Scientist: How does a nanobody grip a surface where nonpolar side chains lie among charged ones, which are costly to strip of water? The target is an HPr-rel-A system PqqD family peptide chaperone from Sphingomonadales, possibly a single domain of it.

Target sequence: MNGQSDRVAAAGEPVWHGPGAGRLRLEPLDTLTIAYDRTSGQTHLLAPPLPELLDLLAAGPATGAALVARMAEQFDLGDQDVPSLVAERLAELTAMGLVERR

Starting nanobody: QVQLQESGGGLVQPGGSLRLSCAASGFTFSDYKMYWVRQAPEKGLEWVSTIFYEGSTAYYKDSVKGRFTVSRDNAKNTLYLQMNSLKPEDAAQYYCARNTDDPRKFKYRGQGTQVTVSS

Colleague: The site spans strands, loops and a helical face. Every structure and binding effect we discuss is computed, not measured. Numbering is sequential along each chain rather than by an antibody scheme, and each variant is compared with the parent, the best design so far.

Scientist: What does F52A do? The binder's Phe52, in CDR2, rests against Ala95 on the target's helix.

Colleague: It gives a poorer predicted binder. No reliable pose emerges, but a methyl group probably cannot cover the surface that the ring does.

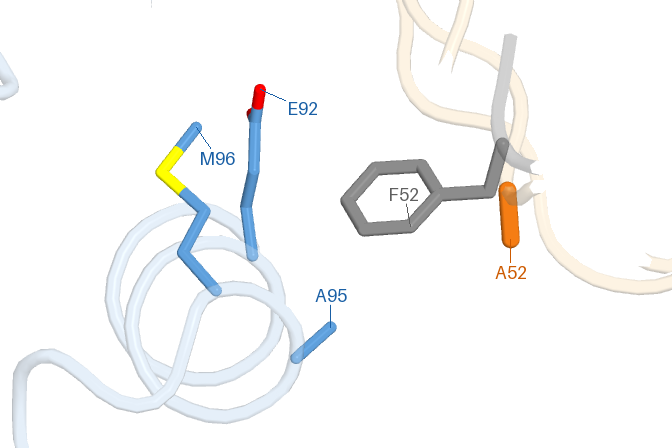
F52A, with the old side chain gray, the new one orange, and target Glu92, Ala95 and Met96 blue. Only one of the repeated predictions is pictured each time, with dashes for its possible hydrogen bonds; a bond that most other predictions lack is treated as absent in the text.

Scientist: And P103G? In the binder's CDR3, Pro103 lies against target Tyr36.

Colleague: That is a large predicted loss, with no dependable pose. Glycine removes the ring and frees the backbone, so both packing and loop shape may suffer.

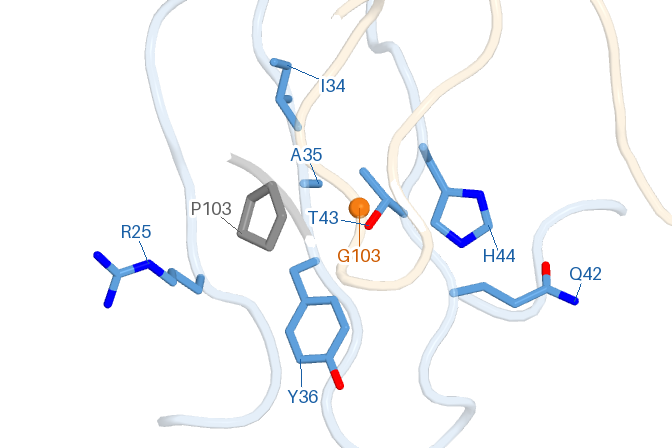
P103G laid onto the parent's pose, near target Arg25, Ile34 and Tyr36.

Scientist: What about F52L, putting leucine where the binder's ring meets target Ala95?

Colleague: It scores far below the parent and cannot be placed with confidence. Being nonpolar is apparently not enough here, though the contacts do not explain why leucine costs more than alanine.

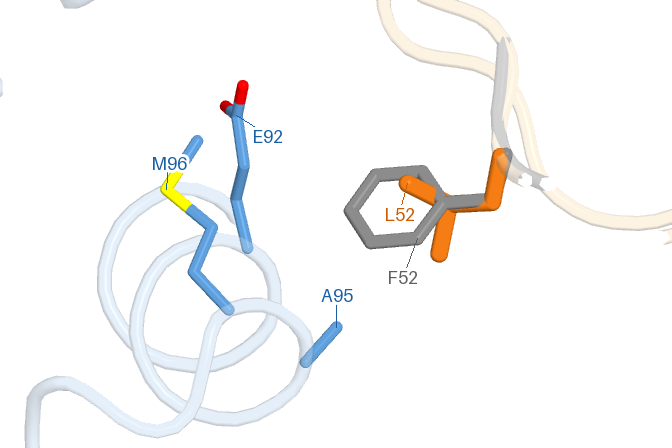
F52L laid onto the parent's pose, beside target Glu92, Ala95 and Met96.

Scientist: Y59F removes the hydroxyl from the binder's Tyr59, a CDR2 residue touching target Glu88 and Glu92. How does it fare?

Colleague: It is a far better predicted binder and becomes the parent. Phe59 lies against target Ala91, Glu92 and Ala95, and binder Trp47 now reaches Glu92 too. Binder Tyr53 loses its hydrogen bond to target Gln42, and binder Thr100 its packing with target Thr43. The plain ring may settle more easily against the alanines, with no hydroxyl to pull out of water.

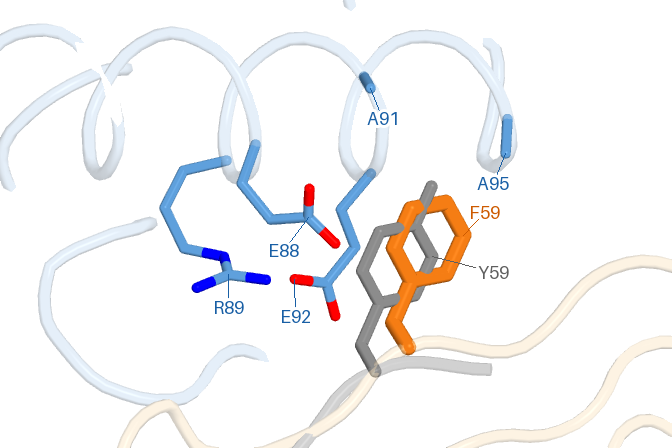
Y59F beside target Glu88, Ala91, Glu92 and Ala95.

Scientist: Suppose Y53T in CDR2 comes with K107I in CDR3. Neither old residue keeps a consistent target contact in this parent.

Colleague: Predicted binding is improved, and both edits carry forward. Binder Thr53 still has no stable partner, while Ile107 meets target Leu29, and binder Arg104 is no longer close to the like charge of target Arg25. The new nonpolar contact is a plausible reason, but neither edit is tested alone.

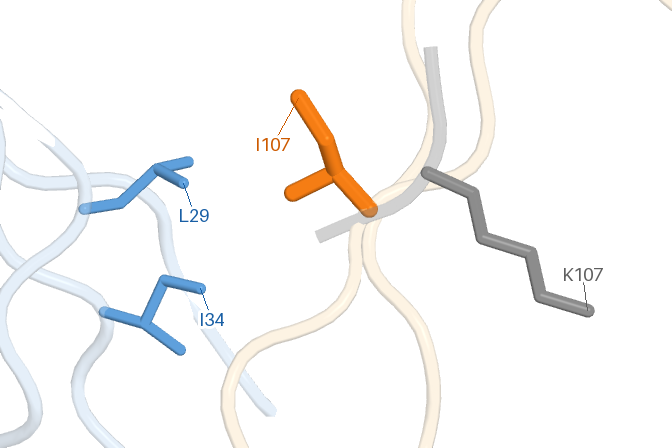
K107I near target Leu29 and Ile34.

Scientist: In CDR1, the binder's Lys33 hydrogen-bonds to target His44. What happens with K33Q?

Colleague: The variant is disfavored by the calculation. Gln33 keeps that bond, while binder Asn99 switches its hydrogen bond from target Thr43 to Gln42, and binder Thr100 gains bonds to Thr43. Lysine's charge or reach may matter, but the contacts give no clear answer.

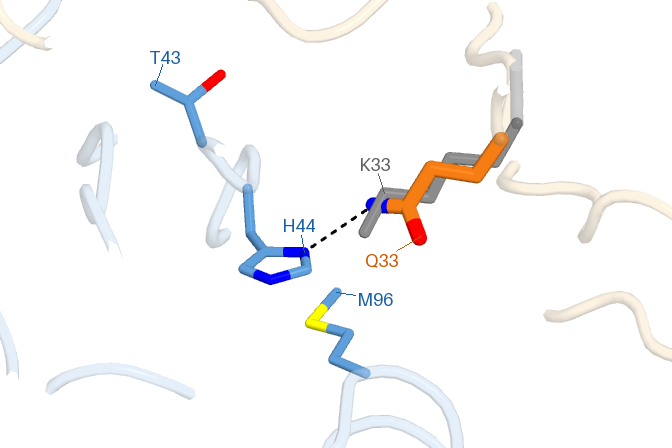
K33Q near target Thr43, His44 and Met96.

Scientist: Take Y35F with F59L. Binder Tyr35, in CDR1, touches target Leu45 and hydrogen-bonds to its backbone. Binder Phe59 now spans target Glu88, Ala91, Glu92 and Ala95.

Colleague: Predicted binding is greatly reduced, and the pose is uncertain. One edit removes a hydrogen-bonding hydroxyl and the other an aromatic ring, so either or both could be responsible.

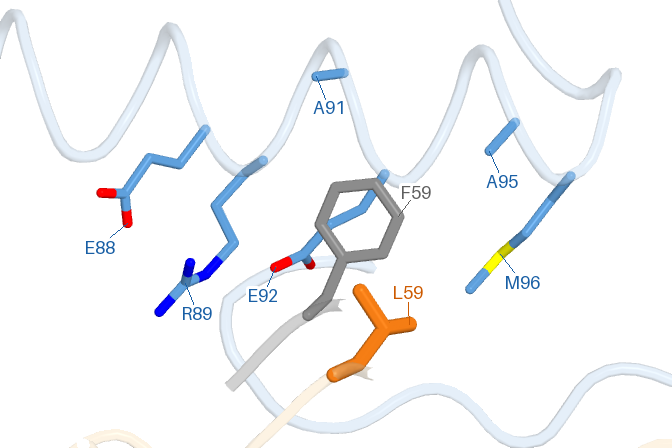
F59L, one of the paired edits, near target Glu88, Ala91, Glu92 and Ala95.

Scientist: And Y35N alone, replacing the tyrosine that bonds to target Leu45?

Colleague: It scores below the parent. Asn35 still touches that leucine but makes no bond to its backbone, and binder Asn99 loses a hydrogen bond to target Thr43. Asparagine can donate a hydrogen bond, but is probably too short to deliver this one.

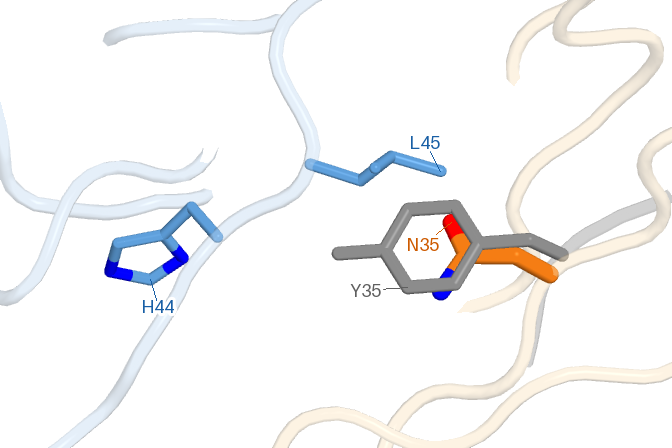
Y35N beside target His44 and Leu45.

Scientist: What does F59D do to the binder's contact with target Glu88, Ala91, Glu92 and Ala95?

Colleague: The result is a much poorer predicted binder, without a trustworthy pose. A carboxylate would probably be repelled by the glutamates and offer the alanines little nonpolar surface.

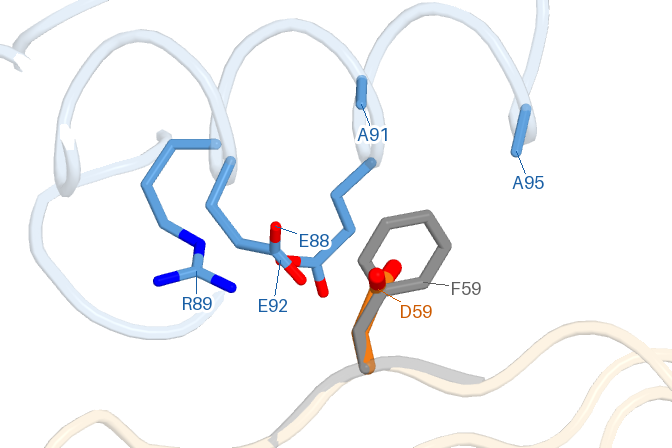
F59D laid onto the parent's pose, near target Glu88, Ala91, Glu92 and Ala95.

Scientist: F106G removes a CDR3 ring that only grazes target Ile34 in this parent. What follows?

Colleague: A predicted gain, so this variant is the new parent. Gly106 just brushes target Leu29 and Ile34, but binder Pro103 gains contact with target Glu27 and Ile34, and binder Trp47 with target Arg89. Binder Asn99 and Thr100 lose hydrogen bonds to target Thr43. Removing an underused ring may let the rest of the loop sit closer.

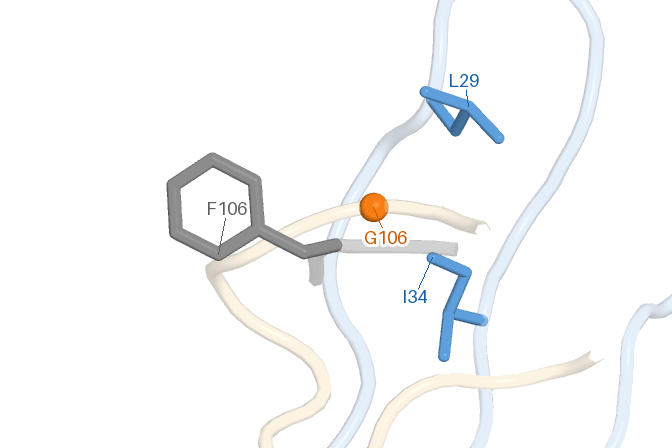
F106G near target Leu29 and Ile34.

Scientist: How about K33D? Binder Lys33 now both leans on target His44 and hydrogen-bonds to it.

Colleague: Predicted binding is reduced. Asp33 holds no lasting contact with the target. It is probably too short to reach, and the reversed charge may contribute.

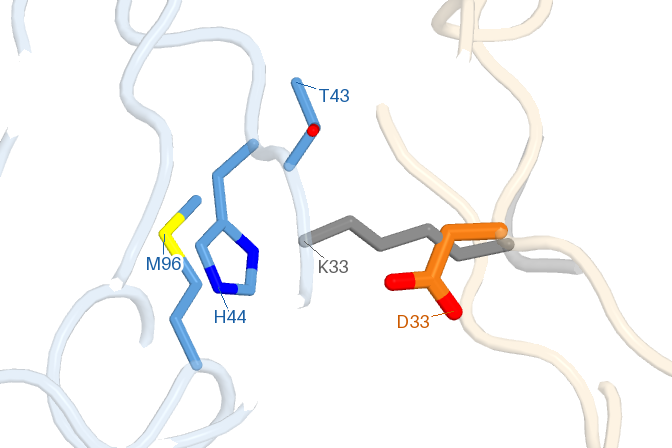
K33D near target Thr43, His44 and Met96.

Scientist: Consider P103F with G106F. Binder Pro103 touches target Glu27, Ile34 and Tyr36, while binder Gly106 skims target Leu29 and Ile34.

Colleague: The pair is disfavored by the calculation. Phe103 meets target Arg25 and Tyr36, and Phe106 takes over target Glu27 and Ile34. Binder Thr100 regains a backbone hydrogen bond to target Thr43, but binder Lys33 and Asn99 stop packing against target His44. The combined bulk may shift how the loop sits.

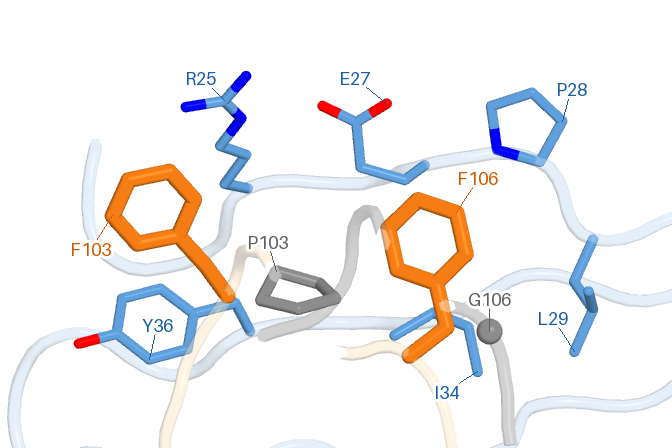
P103F and G106F near target Arg25, Glu27, Ile34 and Tyr36.

Scientist: Y35R puts a long hydrogen-bond donor where the binder's tyrosine meets the backbone of target Leu45. How does that compare?

Colleague: It scores far below the parent. Arg35 touches the leucine without making the bond. Binder Thr100 gains a backbone bond to target Thr43, but packing is lost between binder Lys33 and target His44, and between binder Phe59 and target Glu88. Confining a charge without a partner may add to the cost of the missing bond.

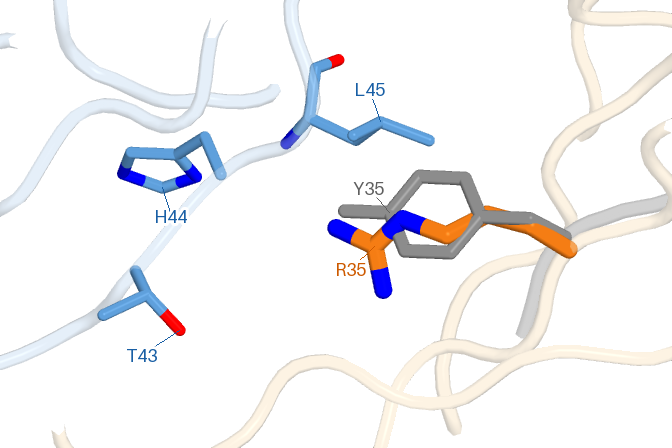
Y35R beside target Thr43, His44 and Leu45.

Scientist: And F52R, at the binder's contact with target Ala95?

Colleague: That is a predicted loss. Arg52 still reaches the alanine, while binder Phe59 loses target Glu88. Taken with the alanine and leucine variants, this suggests that a flat aromatic surface suits position 52.

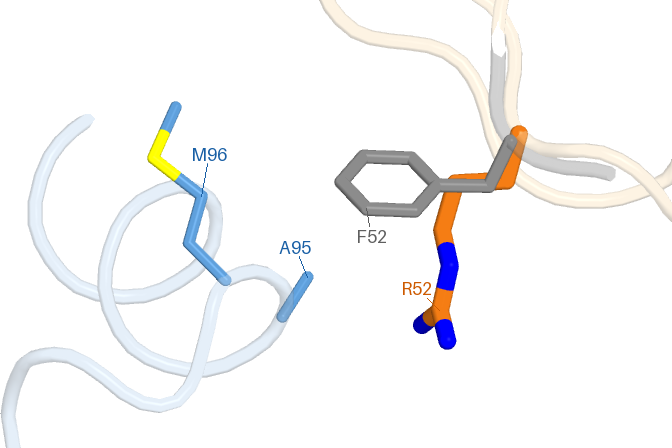
F52R beside target Ala95 and Met96.

Scientist: What about F59Y with N99V? Binder Phe59 covers target Glu88, Ala91, Glu92 and Ala95. Binder Asn99, in CDR3, touches target Thr43 and His44 and hydrogen-bonds to the Thr43 backbone.

Colleague: Predicted binding is essentially unchanged, and the parent stays. Tyr59 leaves target Glu88 but bonds to the backbone of target Ala91. Val99 trades the hydrogen bond for added contact with target Leu45. Binder Lys33 and Trp47 lose packing with target His44 and Glu92, respectively. Valine may offset a cost of the hydroxyl, or tyrosine may fit this parent more easily than it fits the starting design.

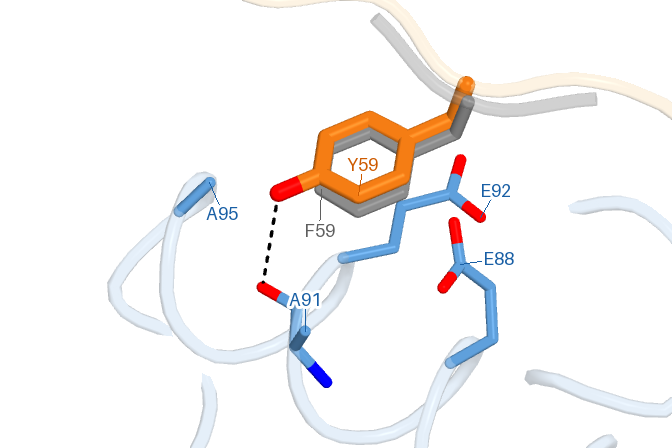
F59Y beside target Glu88, Ala91, Glu92 and Ala95.

Scientist: K33Y and P103N together alter the binder's contacts with target His44 and with target Glu27, Ile34 and Tyr36. What is the outcome?

Colleague: The variant is a poorer predicted binder. Tyr33 touches target Gln42 and His44 without the hydrogen bond. Asn103 bonds to target Arg25 but retains only Tyr36 of proline's partners. Binder Trp47, Phe59 and Asn99 also lose some packing. The new bond may not repay these losses, though the blame cannot be divided between the edits.

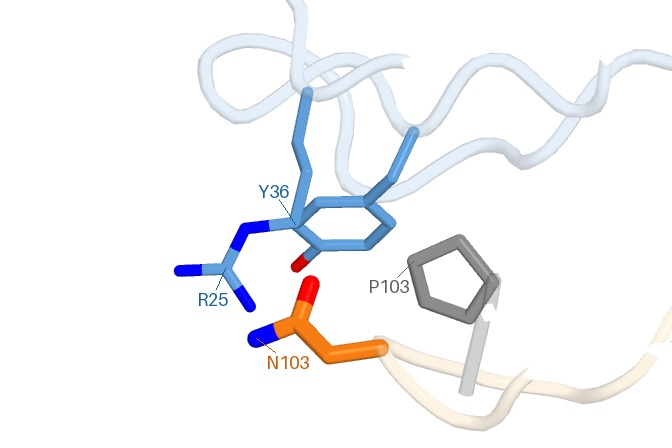
P103N near target Arg25 and Tyr36, with the parent laid onto the variant's pose.

Scientist: Now F59N with R104E. Binder Phe59 lies along the target's helix, and binder Arg104, in CDR3, touches target Glu27 near the positive charge of target Arg25.

Colleague: The calculation strongly disfavors the pair. Asn59 keeps only target Glu92. Glu104 forms a salt bridge with target Arg25 but sits against the like-charged Glu27. Binder Asp62 also comes near target Glu88, and binder Trp47 loses target Arg89. The charge reversal seems to exchange one repulsion for another while packing on the helix thins.

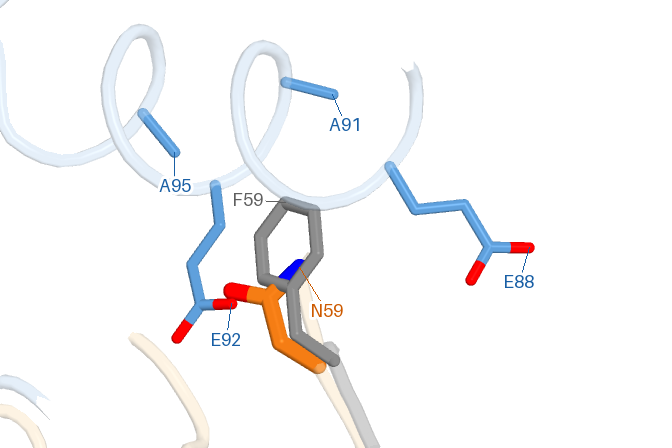
F59N beside target Glu88, Ala91, Glu92 and Ala95.

Scientist: And F59L by itself, replacing the ring over target Glu88, Ala91, Glu92 and Ala95?

Colleague: It scores about level with the parent, which is kept. Leu59 touches only target Glu92, binder Trp47 loses its helix contacts, and binder Asp62 and Lys65 approach like charges. Binder Lys33 trades packing with target His44 for a bond to the target's Thr43 backbone. These contacts do not readily explain the tolerance. The result casts suspicion on Y35F in the earlier pair, although that variant has a different parent.

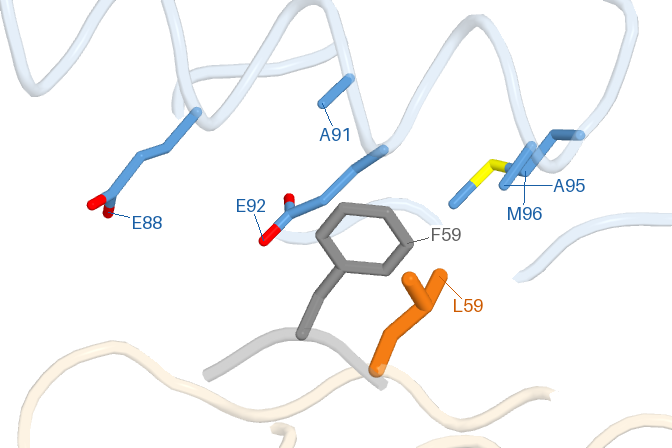
F59L near target Glu88, Ala91, Glu92, Ala95 and Met96.

Scientist: Which design is best overall?

Colleague: The one carrying Y53T, Y59F, F106G and K107I. It is a far better predicted binder than the start, with a confidently modelled interface.

Its sequence: QVQLQESGGGLVQPGGSLRLSCAASGFTFSDYKMYWVRQAPEKGLEWVSTIFTEGSTAFYKDSVKGRFTVSRDNAKNTLYLQMNSLKPEDAAQYYCARNTDDPRKGIYRGQGTQVTVSS

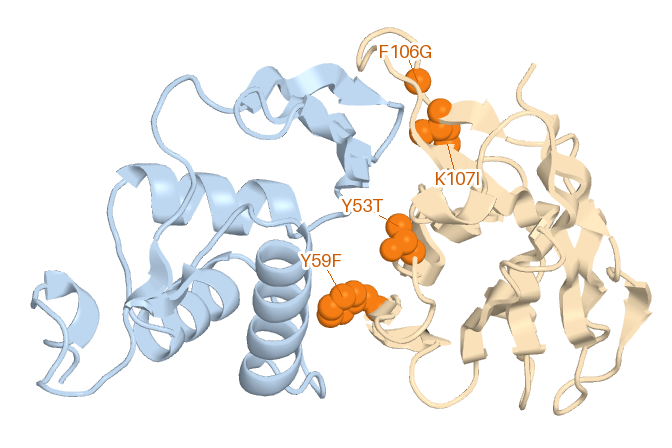
The whole final complex, with the target pale blue, the binder pale orange, and side chains that differ from the start as orange spheres.

Scientist: So what does this target want from a binder?

Colleague: Against the target's helix, the predictions favor phenylalanine at binder position 52 and a nonpolar side chain at 59, where leucine does about as well as phenylalanine. Along the strands, they favor binder Tyr35 bonding to the backbone of target Leu45, and binder Lys33 reaching target His44. In CDR3 they favor Pro103 against target Ile34 and Tyr36, with glycine at 106. Binder Ile107, against target Leu29, is favored as part of a pair with Thr53.

The binder's framework also carries the modelled interface, though no edit tests it. Its Leu45 meets target Leu29 through Leu32, its Trp47 bridges the target's loops and helix, and its Lys65 forms a salt bridge with target Glu88.

The predictions argue against aspartate at binder position 33 or 59, glycine at 103, a bulky ring at 106, and replacements at 35 that lose the backbone bond. An added hydrogen bond or salt bridge does not ensure a predicted gain, so each should be weighed against the packing and charges around it.